# Mutations in a minibinder directed at a Pontosvirinae coil containing protein

Target, the coil containing protein from Pontosvirinae: MFPNKHNAVFAKKMCMMSVYQLECEVRVCERQLKLPFLRKDTYDWGPGVGKYHYSHKTRMALVKCIPMWAERILLIEDYLPMAKLMED

Starting binder, 83 residues: PRRLTPQERRAAERAQRVARRINPNFDPEAFYEALERGMEIQAGVPGPDINFLIKWVAFMVAEGETPEQIEAFLREIAEEPAQ

Structure prediction before any mutation:
Amino acid sequence: MFPNKHNAVFAKKMCMMSVYQLECEVRVCERQLKLPFLRKDTYDWGPGVGKYHYSHKTRMALVKCIPMWAERILLIEDYLPMAKLMED
Amino acid sequence: PRRLTPQERRAAERAQRVARRINPNFDPEAFYEALERGMEIQAGVPGPDINFLIKWVAFMVAEGETPEQIEAFLREIAEEPAQ
């Protein structure tokens, strides 16, 4: 588990990304955060209802990555106003 | 469980900001209650940083996991060997 190294590498990469790329990355991160909790369901019965889509093993691996994806969103949100100013 | 330091409270507020992106109906009271319980489960166990715990709980609450589901996950993490 290397949360600080992953975030440091991403922070450098983030500074080279356009506003559009940053906004896309936020959506990627948001999707990743939802994966461990996805349910097998042909209807949307609400949060926490139904069997999980992924196996327990896969869910545990995905959950362990939650802090990384969450921190990426936070880093992007903190940087995004500056990035927008620079593109103007 | 112990009180959060100012740094930990700020981390909790930051995590909730992201959680509200996922679920605009995110319940902060449910979050802090689950976080308090999670700190009790993790107490005395060599385990993840409080900042990881904060993010796990915030997103599990945001995704609608029940308190029982959240506790089961956190106990499983507490029992895993460190890697």
């Amino acid at each position: 588990m290397f949360p600080n190294k992953h975030n440091a590498v991403f922070a450098k990469k983030m500074c080279m990304m356009s506003v559009y790329q940053l906004e896309c990355e936020v959506r990627v991160c948001e999707r990743q955060l939802k994966l461990p909790f996805l349910r097998k369901d042909t209807y949307d019965w609400g949060p926490g209802v139904g069997k999980y889509h992924y196996s327990h093993k896969t869910r545990m691996a995905l959950v362990k990555c939650i802090p990384m994806w969450a921190e990426r969103i936070l880093l992007i949100e903190d940087y995004l106003p500056m990035a927008k100013l620079m593109e103007d | 469980p112990r009180r959060l330091t100012p740094q930990e409270r700020r981390a909790a507020e930051r995590a909730q900001r992201v959680a509200r992106r996922i679920n605009p109906n995110f319940d902060p009271e449910a979050f802090y209650e689950a976080l308090e319980r999670g700190m009790e489960i993790q107490a005395g166990v060599p385990g993840p940083d409080i900042n990881f715990l904060i993010k796990w709980v915030a997103f599990m609450v945001a995704e609608g996991e029940t308190p029982e589901q959240i506790e089961a996950f956190l106990r499983e993490i507490a029992e895993e060997p460190a890697q």

The target site is largely helical. Its nonpolar surface includes Leu33, Phe37, Met60, Val63, Ile66, Pro67, Ala70, Ile73 and Leu74, bordered by acidic Glu30, Glu71, Glu77 and Asp78 and basic Arg39 and Lys64. The binder meets it mainly through helices 1, 3 and 4.

All structures and binding effects described here are computed rather than measured. Each step mutates the working design, the best variant up to that point.

## Step 1: p.Arg21Lys and p.Glu80Phe

The variant assessed here carries p.Arg21Lys and p.Glu80Phe, and its predicted binding is far weaker than that of the starting design. Binder Arg21 in helix 1 forms salt bridges with target Glu30 and Glu77, and binder Glu80 in helix 4 pairs with target Lys64. The variant cannot be placed reliably, so disrupted charge pairing is only a possible cause. Neither mutation is kept.

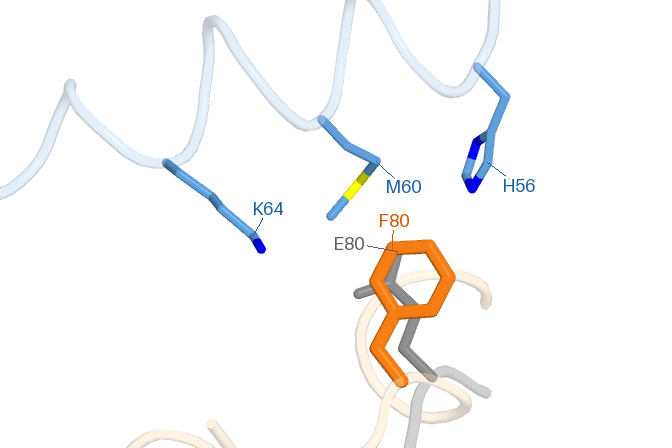
Binder p.Glu80Phe with target His56, Met60 and Lys64, showing the old side chain in gray, the new in orange and target residues in blue. Each close-up shows one of several predicted models, with close polar atoms joined by dashes; the text goes by what most predictions agree on, which may be fewer bonds.

## Step 2: p.Phe52Asp

Consider p.Phe52Asp: relative to the working design, predicted affinity is raised. Binder Phe52 in helix 3 lies against target Met1 and Pro67, whereas aspartate retains only Pro67. Nearby, binder Lys55 gains packing against target Glu71. A small polar residue may suit this position better than an aromatic ring, and Asp52 is carried forward.

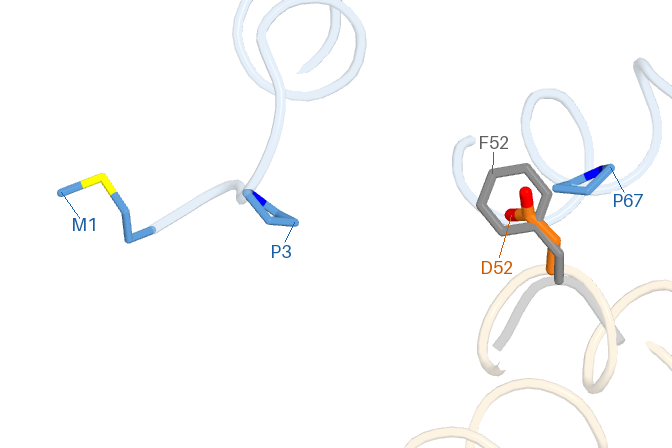
Binder p.Phe52Asp with target Met1, Pro3 and Pro67.

## Step 3: p.Asp52Thr and p.Ile77Asp

The pair p.Asp52Thr and p.Ile77Asp merits a look, because it impairs modelled binding. Binder Thr52 only grazes target Pro67, although Asp77 in helix 4 rests against target Met60. The salt bridge from binder Glu80 to target Lys64 disappears, as does packing by binder Lys55 and Glu76. Either mutation could be responsible, and both are dropped.

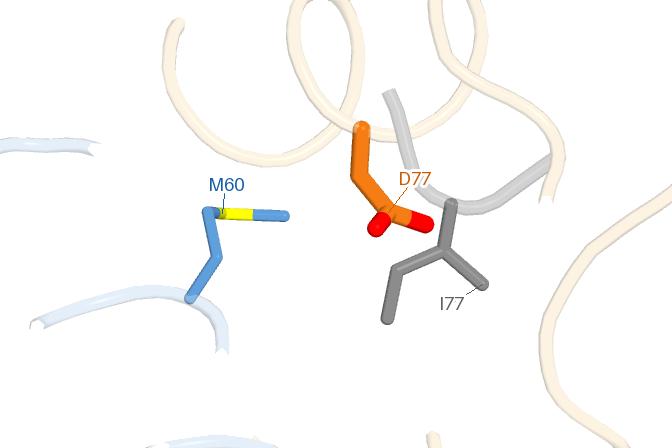
Binder p.Ile77Asp with target Met60.

## Step 4: p.Ile77Arg

Here p.Ile77Arg is assessed, and its computed binding is weaker than that of the working design. Binder Ile77 scarcely reaches target Met60, while arginine extends to target Lys64. This brings positive charges together, and their repulsion plausibly outweighs the added packing. Ile77 stays.

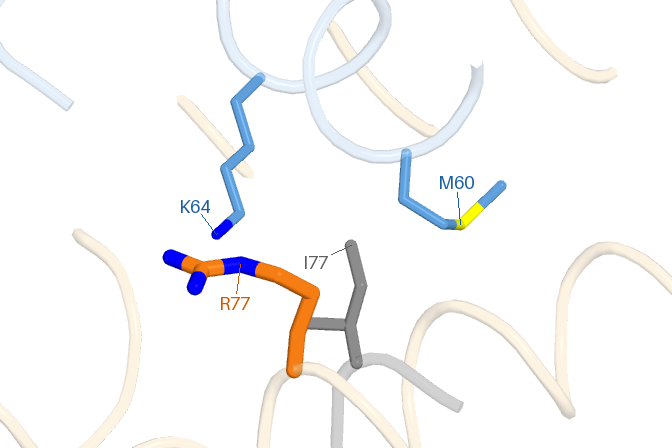
Binder p.Ile77Arg with target Met60 and Lys64.

## Step 5: p.Arg17Lys

Consider p.Arg17Lys, for which expected affinity is neither raised nor lowered appreciably. Binder Arg17 in helix 1 lies against target Leu74 and pairs with Glu77 and Asp78. Lysine keeps only the Glu77 salt bridge, suggesting that the other contacts add little. The working design is unchanged.

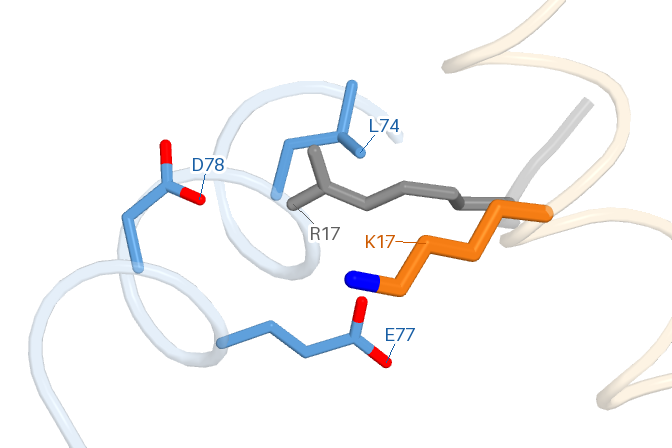
Binder p.Arg17Lys with target Leu74, Glu77 and Asp78.

## Step 6: p.Asp52Leu

The mutation p.Asp52Leu deserves attention, because it severely impairs predicted binding. Binder Asp52 rests on target Pro67, but the leucine variant yields no dependable complex for comparison. Since phenylalanine also fares worse than aspartate, large nonpolar groups appear unsuited to this position. Asp52 is retained.

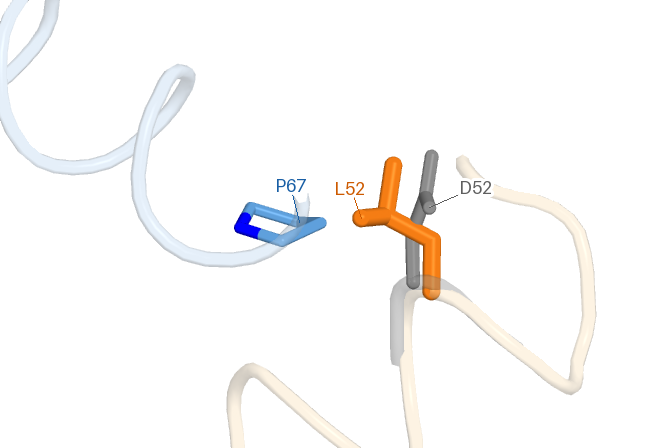
Binder p.Asp52Leu, overlaid on the earlier design's pose, with target Pro67.

## Step 7: p.Gln69Tyr

The variant under assessment is p.Gln69Tyr, and its modelled binding is weaker than that of the working design. Binder Gln69 in helix 4 skims target Arg39, Gly48 and Tyr52. Tyrosine packs against target Tyr52 and hydrogen-bonds to Arg59, while binder Lys55 loses its packing with target Glu71. These contacts do not clearly explain the decline, and Gln69 stays.

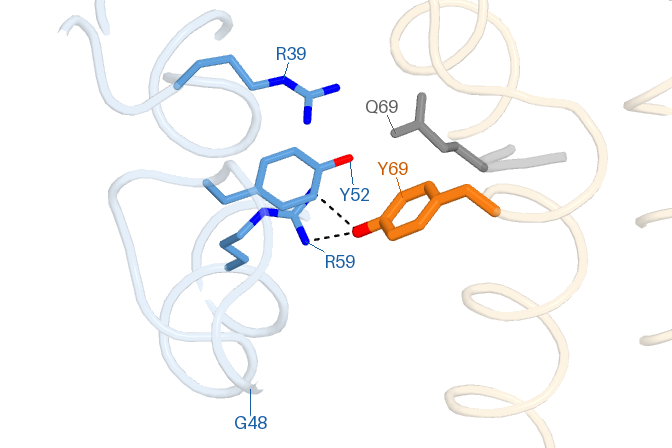
Binder p.Gln69Tyr with target Arg39, Gly48, Tyr52 and Arg59.

## Step 8: p.Arg17Lys and p.Glu65Asp

Take p.Arg17Lys with p.Glu65Asp: computed affinity is lowered. Binder Lys17 again keeps only target Glu77. In a binder loop, Glu65 touches target Phe37, pairs with Arg39 and hydrogen-bonds to Tyr52, whereas the shorter aspartate merely brushes Phe37. Because p.Arg17Lys alone is about neutral, the loop mutation is the likelier cause. Neither is kept.

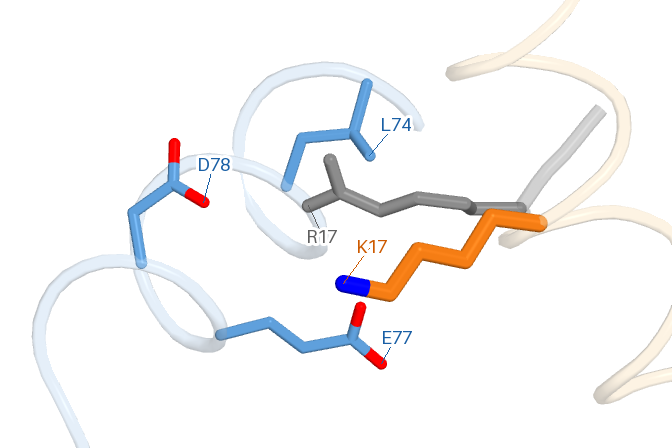
Binder p.Arg17Lys beside target Leu74, Glu77 and Asp78.

## Step 9: p.Pro48Phe and p.Pro81Leu

The pair p.Pro48Phe and p.Pro81Leu merits a look, because it improves predicted binding. Neither binder position, 48 in a loop or 81 in helix 4, holds a persistent target contact before or after this step, so contacts do not explain the gain. Replacing proline restores a backbone hydrogen-bond donor and might help the fold. Both mutations are carried forward.

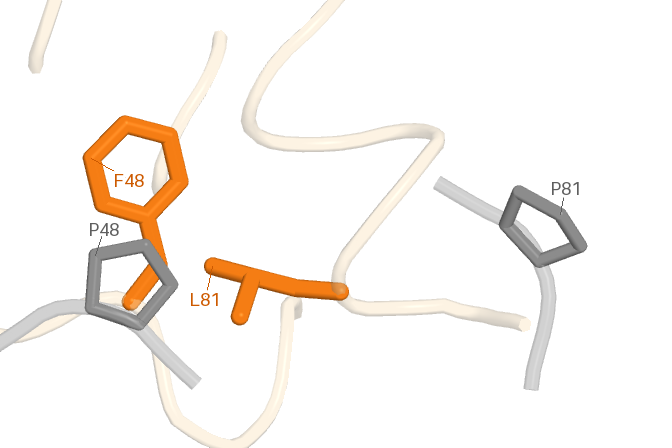
Binder p.Pro81Leu and p.Pro48Phe, with the old binder overlaid on the new pose.

## Step 10: p.Arg21Tyr and p.Glu65Val

The variant assessed here combines p.Arg21Tyr and p.Glu65Val, and its expected binding is on par with that of the working design. Binder position 21 loses its salt bridges to target Glu30 and Glu77. Binder Val65 keeps target Phe37 but cannot bond to Arg39 or Tyr52. New packing of binder Phe73 against target Phe37 may compensate. Neither mutation is adopted.

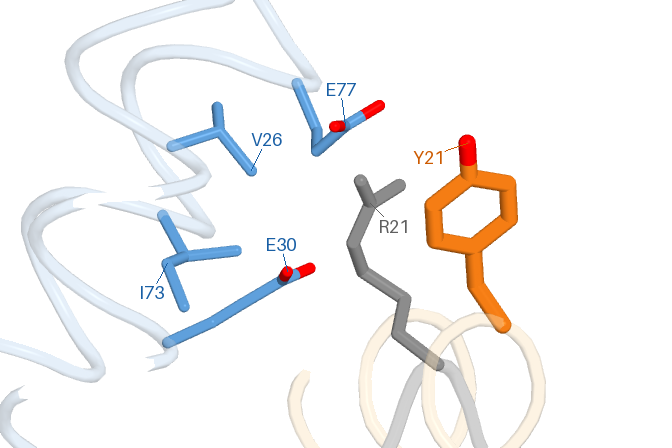
Binder p.Arg21Tyr with target Val26, Glu30, Ile73 and Glu77.

## Step 11: p.Arg17Lys

Consider p.Arg17Lys in the current working design: predicted affinity is essentially unchanged. Binder Arg17 pairs with target Glu77 and Asp78, while lysine now makes no lasting contact. Salt bridges exposed to water often contribute little, which may apply here. Arg17 stays.

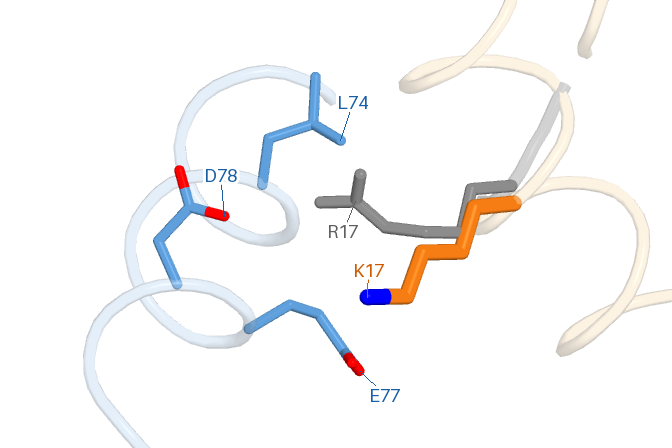
Binder p.Arg17Lys near target Leu74, Glu77 and Asp78.

## Step 12: p.Lys55His

The mutation p.Lys55His deserves attention, because it leaves modelled binding about the same. In binder helix 3, both side chains lie against target Pro67, Ala70 and Glu71. Histidine replaces the Glu71 salt bridge with a hydrogen bond, so a polar partner with similar packing seems sufficient. Lys55 is retained.

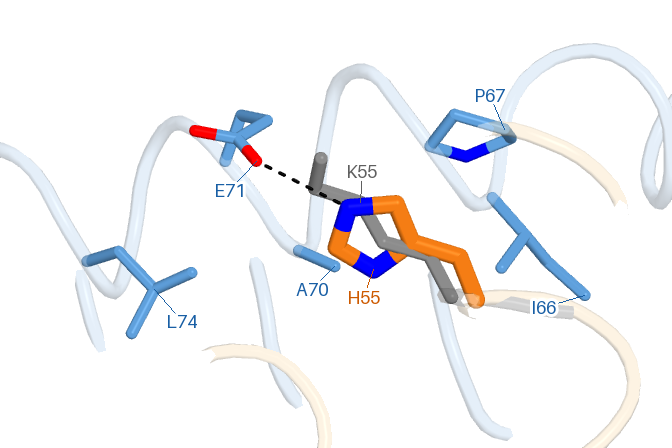
Binder p.Lys55His with target Ile66, Pro67, Ala70, Glu71 and Leu74.

## Step 13: p.Glu63Arg

Here p.Glu63Arg is assessed, and its computed binding is weaker than that of the working design. Binder Glu63 in helix 3 packs against target Lys34 and Phe37, whereas arginine only grazes Phe37 and Leu38. Binder Glu65 also loses its hydrogen bond to target Tyr52. A positive charge may be unwelcome near target Lys34, and Glu63 stays.

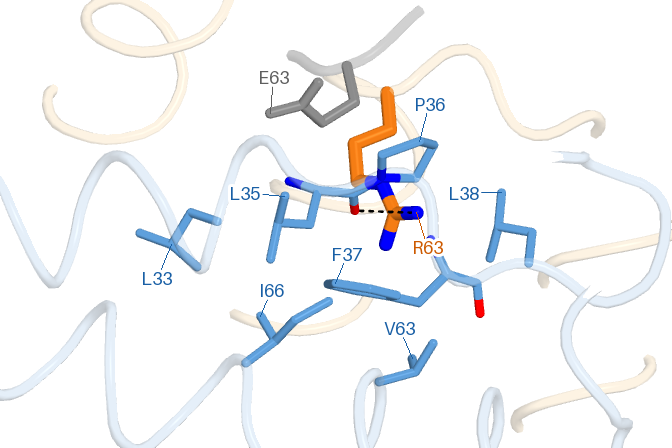
Binder p.Glu63Arg with target residues including Leu33, Phe37 and Leu38.

## Step 14: p.Trp56Leu and p.Ile77Asn

Take p.Trp56Leu with p.Ile77Asn: relative to the working design, predicted affinity is raised. In helix 3, binder Leu56 keeps target Val63 and Ile66 but gives up tryptophan's Pro67 contact and its hydrogen bond to the Val63 backbone. Binder Asn77 settles against target Met60, which isoleucine hardly reaches.

Elsewhere, binder Val18 gains target Ala70 and binder Glu80 hydrogen-bonds to target His56, while binder Glu65 loses target Phe37 and Arg39. The helices may be seating differently, though neither mutation can be credited alone. Both are carried forward.

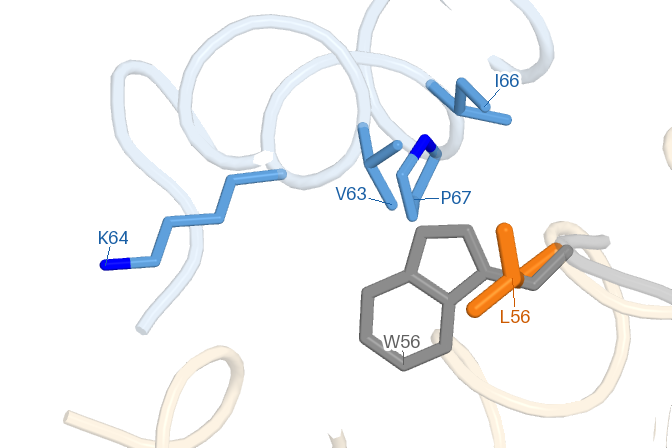
Binder p.Trp56Leu with target Val63, Lys64, Ile66 and Pro67.

## Step 15: p.Phe59Ile

The mutation p.Phe59Ile merits a look, because it improves computed binding. In binder helix 3, isoleucine meets the same target residues as phenylalanine: Leu33, Phe37 and Ile66. Binder Arg21 gains packing against target Glu30, while binder Gln83 loses a backbone hydrogen bond with target Lys64. The compact branched chain may fit this nonpolar patch better, and Ile59 joins the working design.

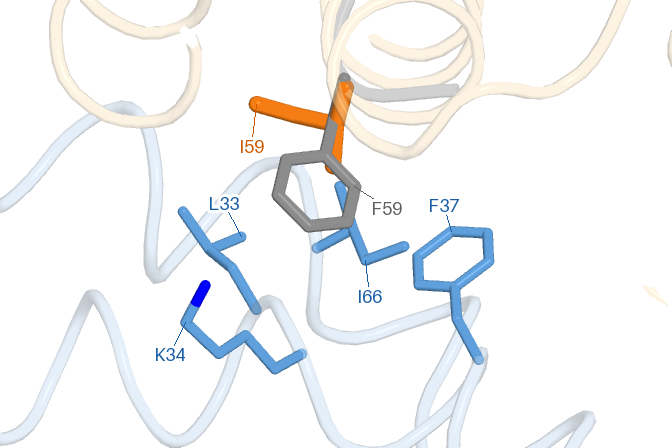
Binder p.Phe59Ile with target Leu33, Lys34, Phe37 and Ile66.

## Step 16: p.Val18Glu and p.Glu80Val

The variant under assessment carries p.Val18Glu and p.Glu80Val, and its predicted binding is far weaker than that of the working design. Binder Val18 in helix 1 sits against target Ala70, Ile73 and Leu74, and binder Glu80 engages target His56 and Met60. No trustworthy arrangement emerges for the variant. Burying a charge at 18, losing the hydrogen bond at 80, or both could be responsible. Neither mutation is kept.

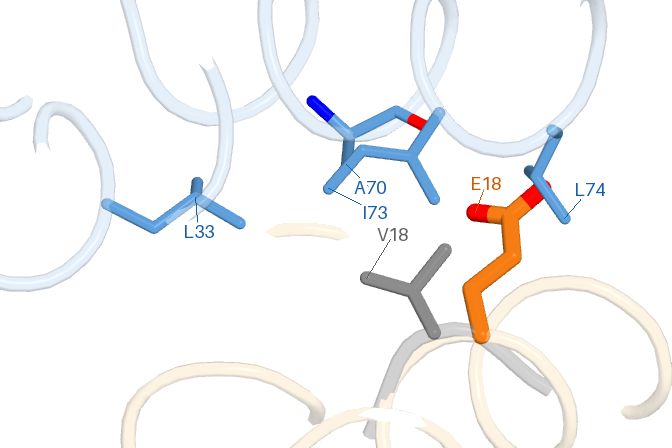
Binder p.Val18Glu, overlaid on the earlier design's pose, with target Leu33, Ala70, Ile73 and Leu74.

## Step 17: p.Leu56Tyr and p.Gln83Phe

Consider p.Leu56Tyr with p.Gln83Phe: expected affinity is about level with that of the working design. Binder Tyr56 adds target Lys64 and Pro67 to leucine's contacts, while terminal residue 83 only brushes Lys64 in either form. Loss of the hydrogen bond from binder Glu80 to target His56 may offset the extra packing. Neither mutation is adopted.

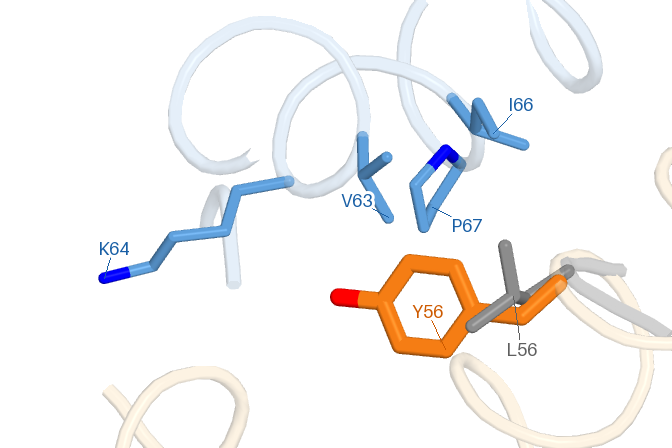
Binder p.Leu56Tyr with target Val63, Lys64, Ile66 and Pro67.

## Step 18: p.Asn51Leu

The mutation p.Asn51Leu deserves attention, because it hardly moves modelled binding. Neither side chain at this position in binder helix 3 consistently reaches the target. Binder Gln83 regains its backbone hydrogen bond with target Lys64, without evident benefit. Asn51 stays.

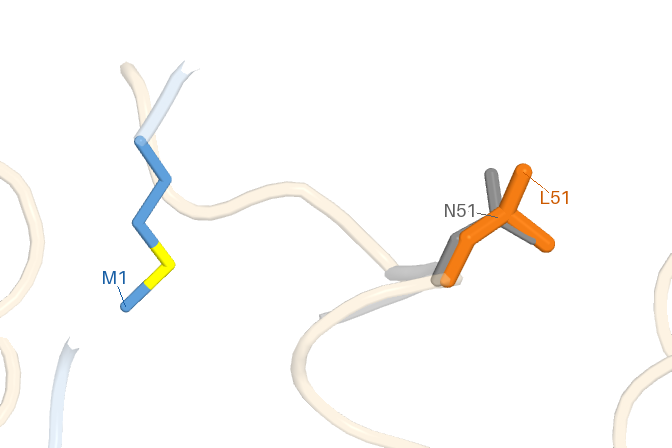
Binder p.Asn51Leu with target Met1.

## The resulting design

The best design overall is that of step 15: PRRLTPQERRAAERAQRVARRINPNFDPEAFYEALERGMEIQAGVPGFDINDLIKLVAIMVAEGETPEQIEAFLRENAEELAQ

It carries p.Pro48Phe, p.Phe52Asp, p.Trp56Leu, p.Phe59Ile, p.Ile77Asn and p.Pro81Leu. Its interface is modelled with confidence, and its predicted binding is far better than that of the start.

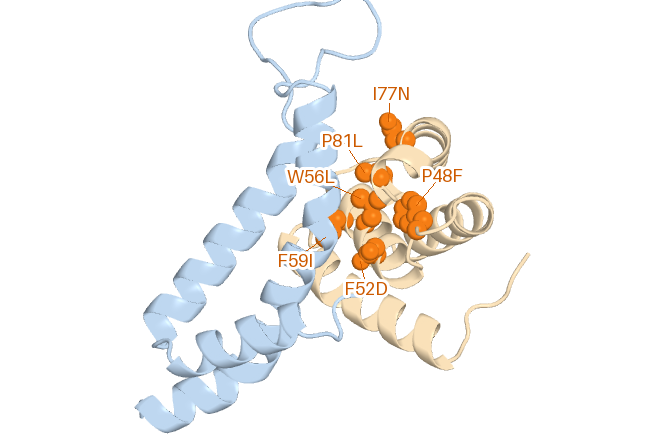
The final complex, with the target in pale blue, the binder in pale orange and side chains differing from the start as orange spheres.

## What the target favors

The predictions favor a nonpolar center built from modestly sized side chains. Binder Val18 covers target Ala70, Ile73 and Leu74, binder Leu56 covers target Val63 and Ile66, and binder Ile59 covers target Leu33, Phe37 and Ile66. Isoleucine outperforms phenylalanine at 59, although tyrosine appears tolerated at 56. In the final model, binder Met60 meets target Phe37, and binder Phe73, Asn77 and Leu81 extend the packing across target Met60, Val63 and Lys64.

Around this center, the predictions favor aspartate at binder position 52 and support keeping glutamate at 63 and 80, although 80 is only ever mutated alongside another position. Binder Arg14, Arg17, Arg21 and Lys55 face the target's acidic border, with lysine tolerated at 17 and histidine at 55.

The models disfavor large nonpolar residues at binder position 52, tyrosine at 69, and arginine at 63 or 77, near target lysines. Paired mutations also suggest avoiding aspartate at 65 and a buried charge at 18.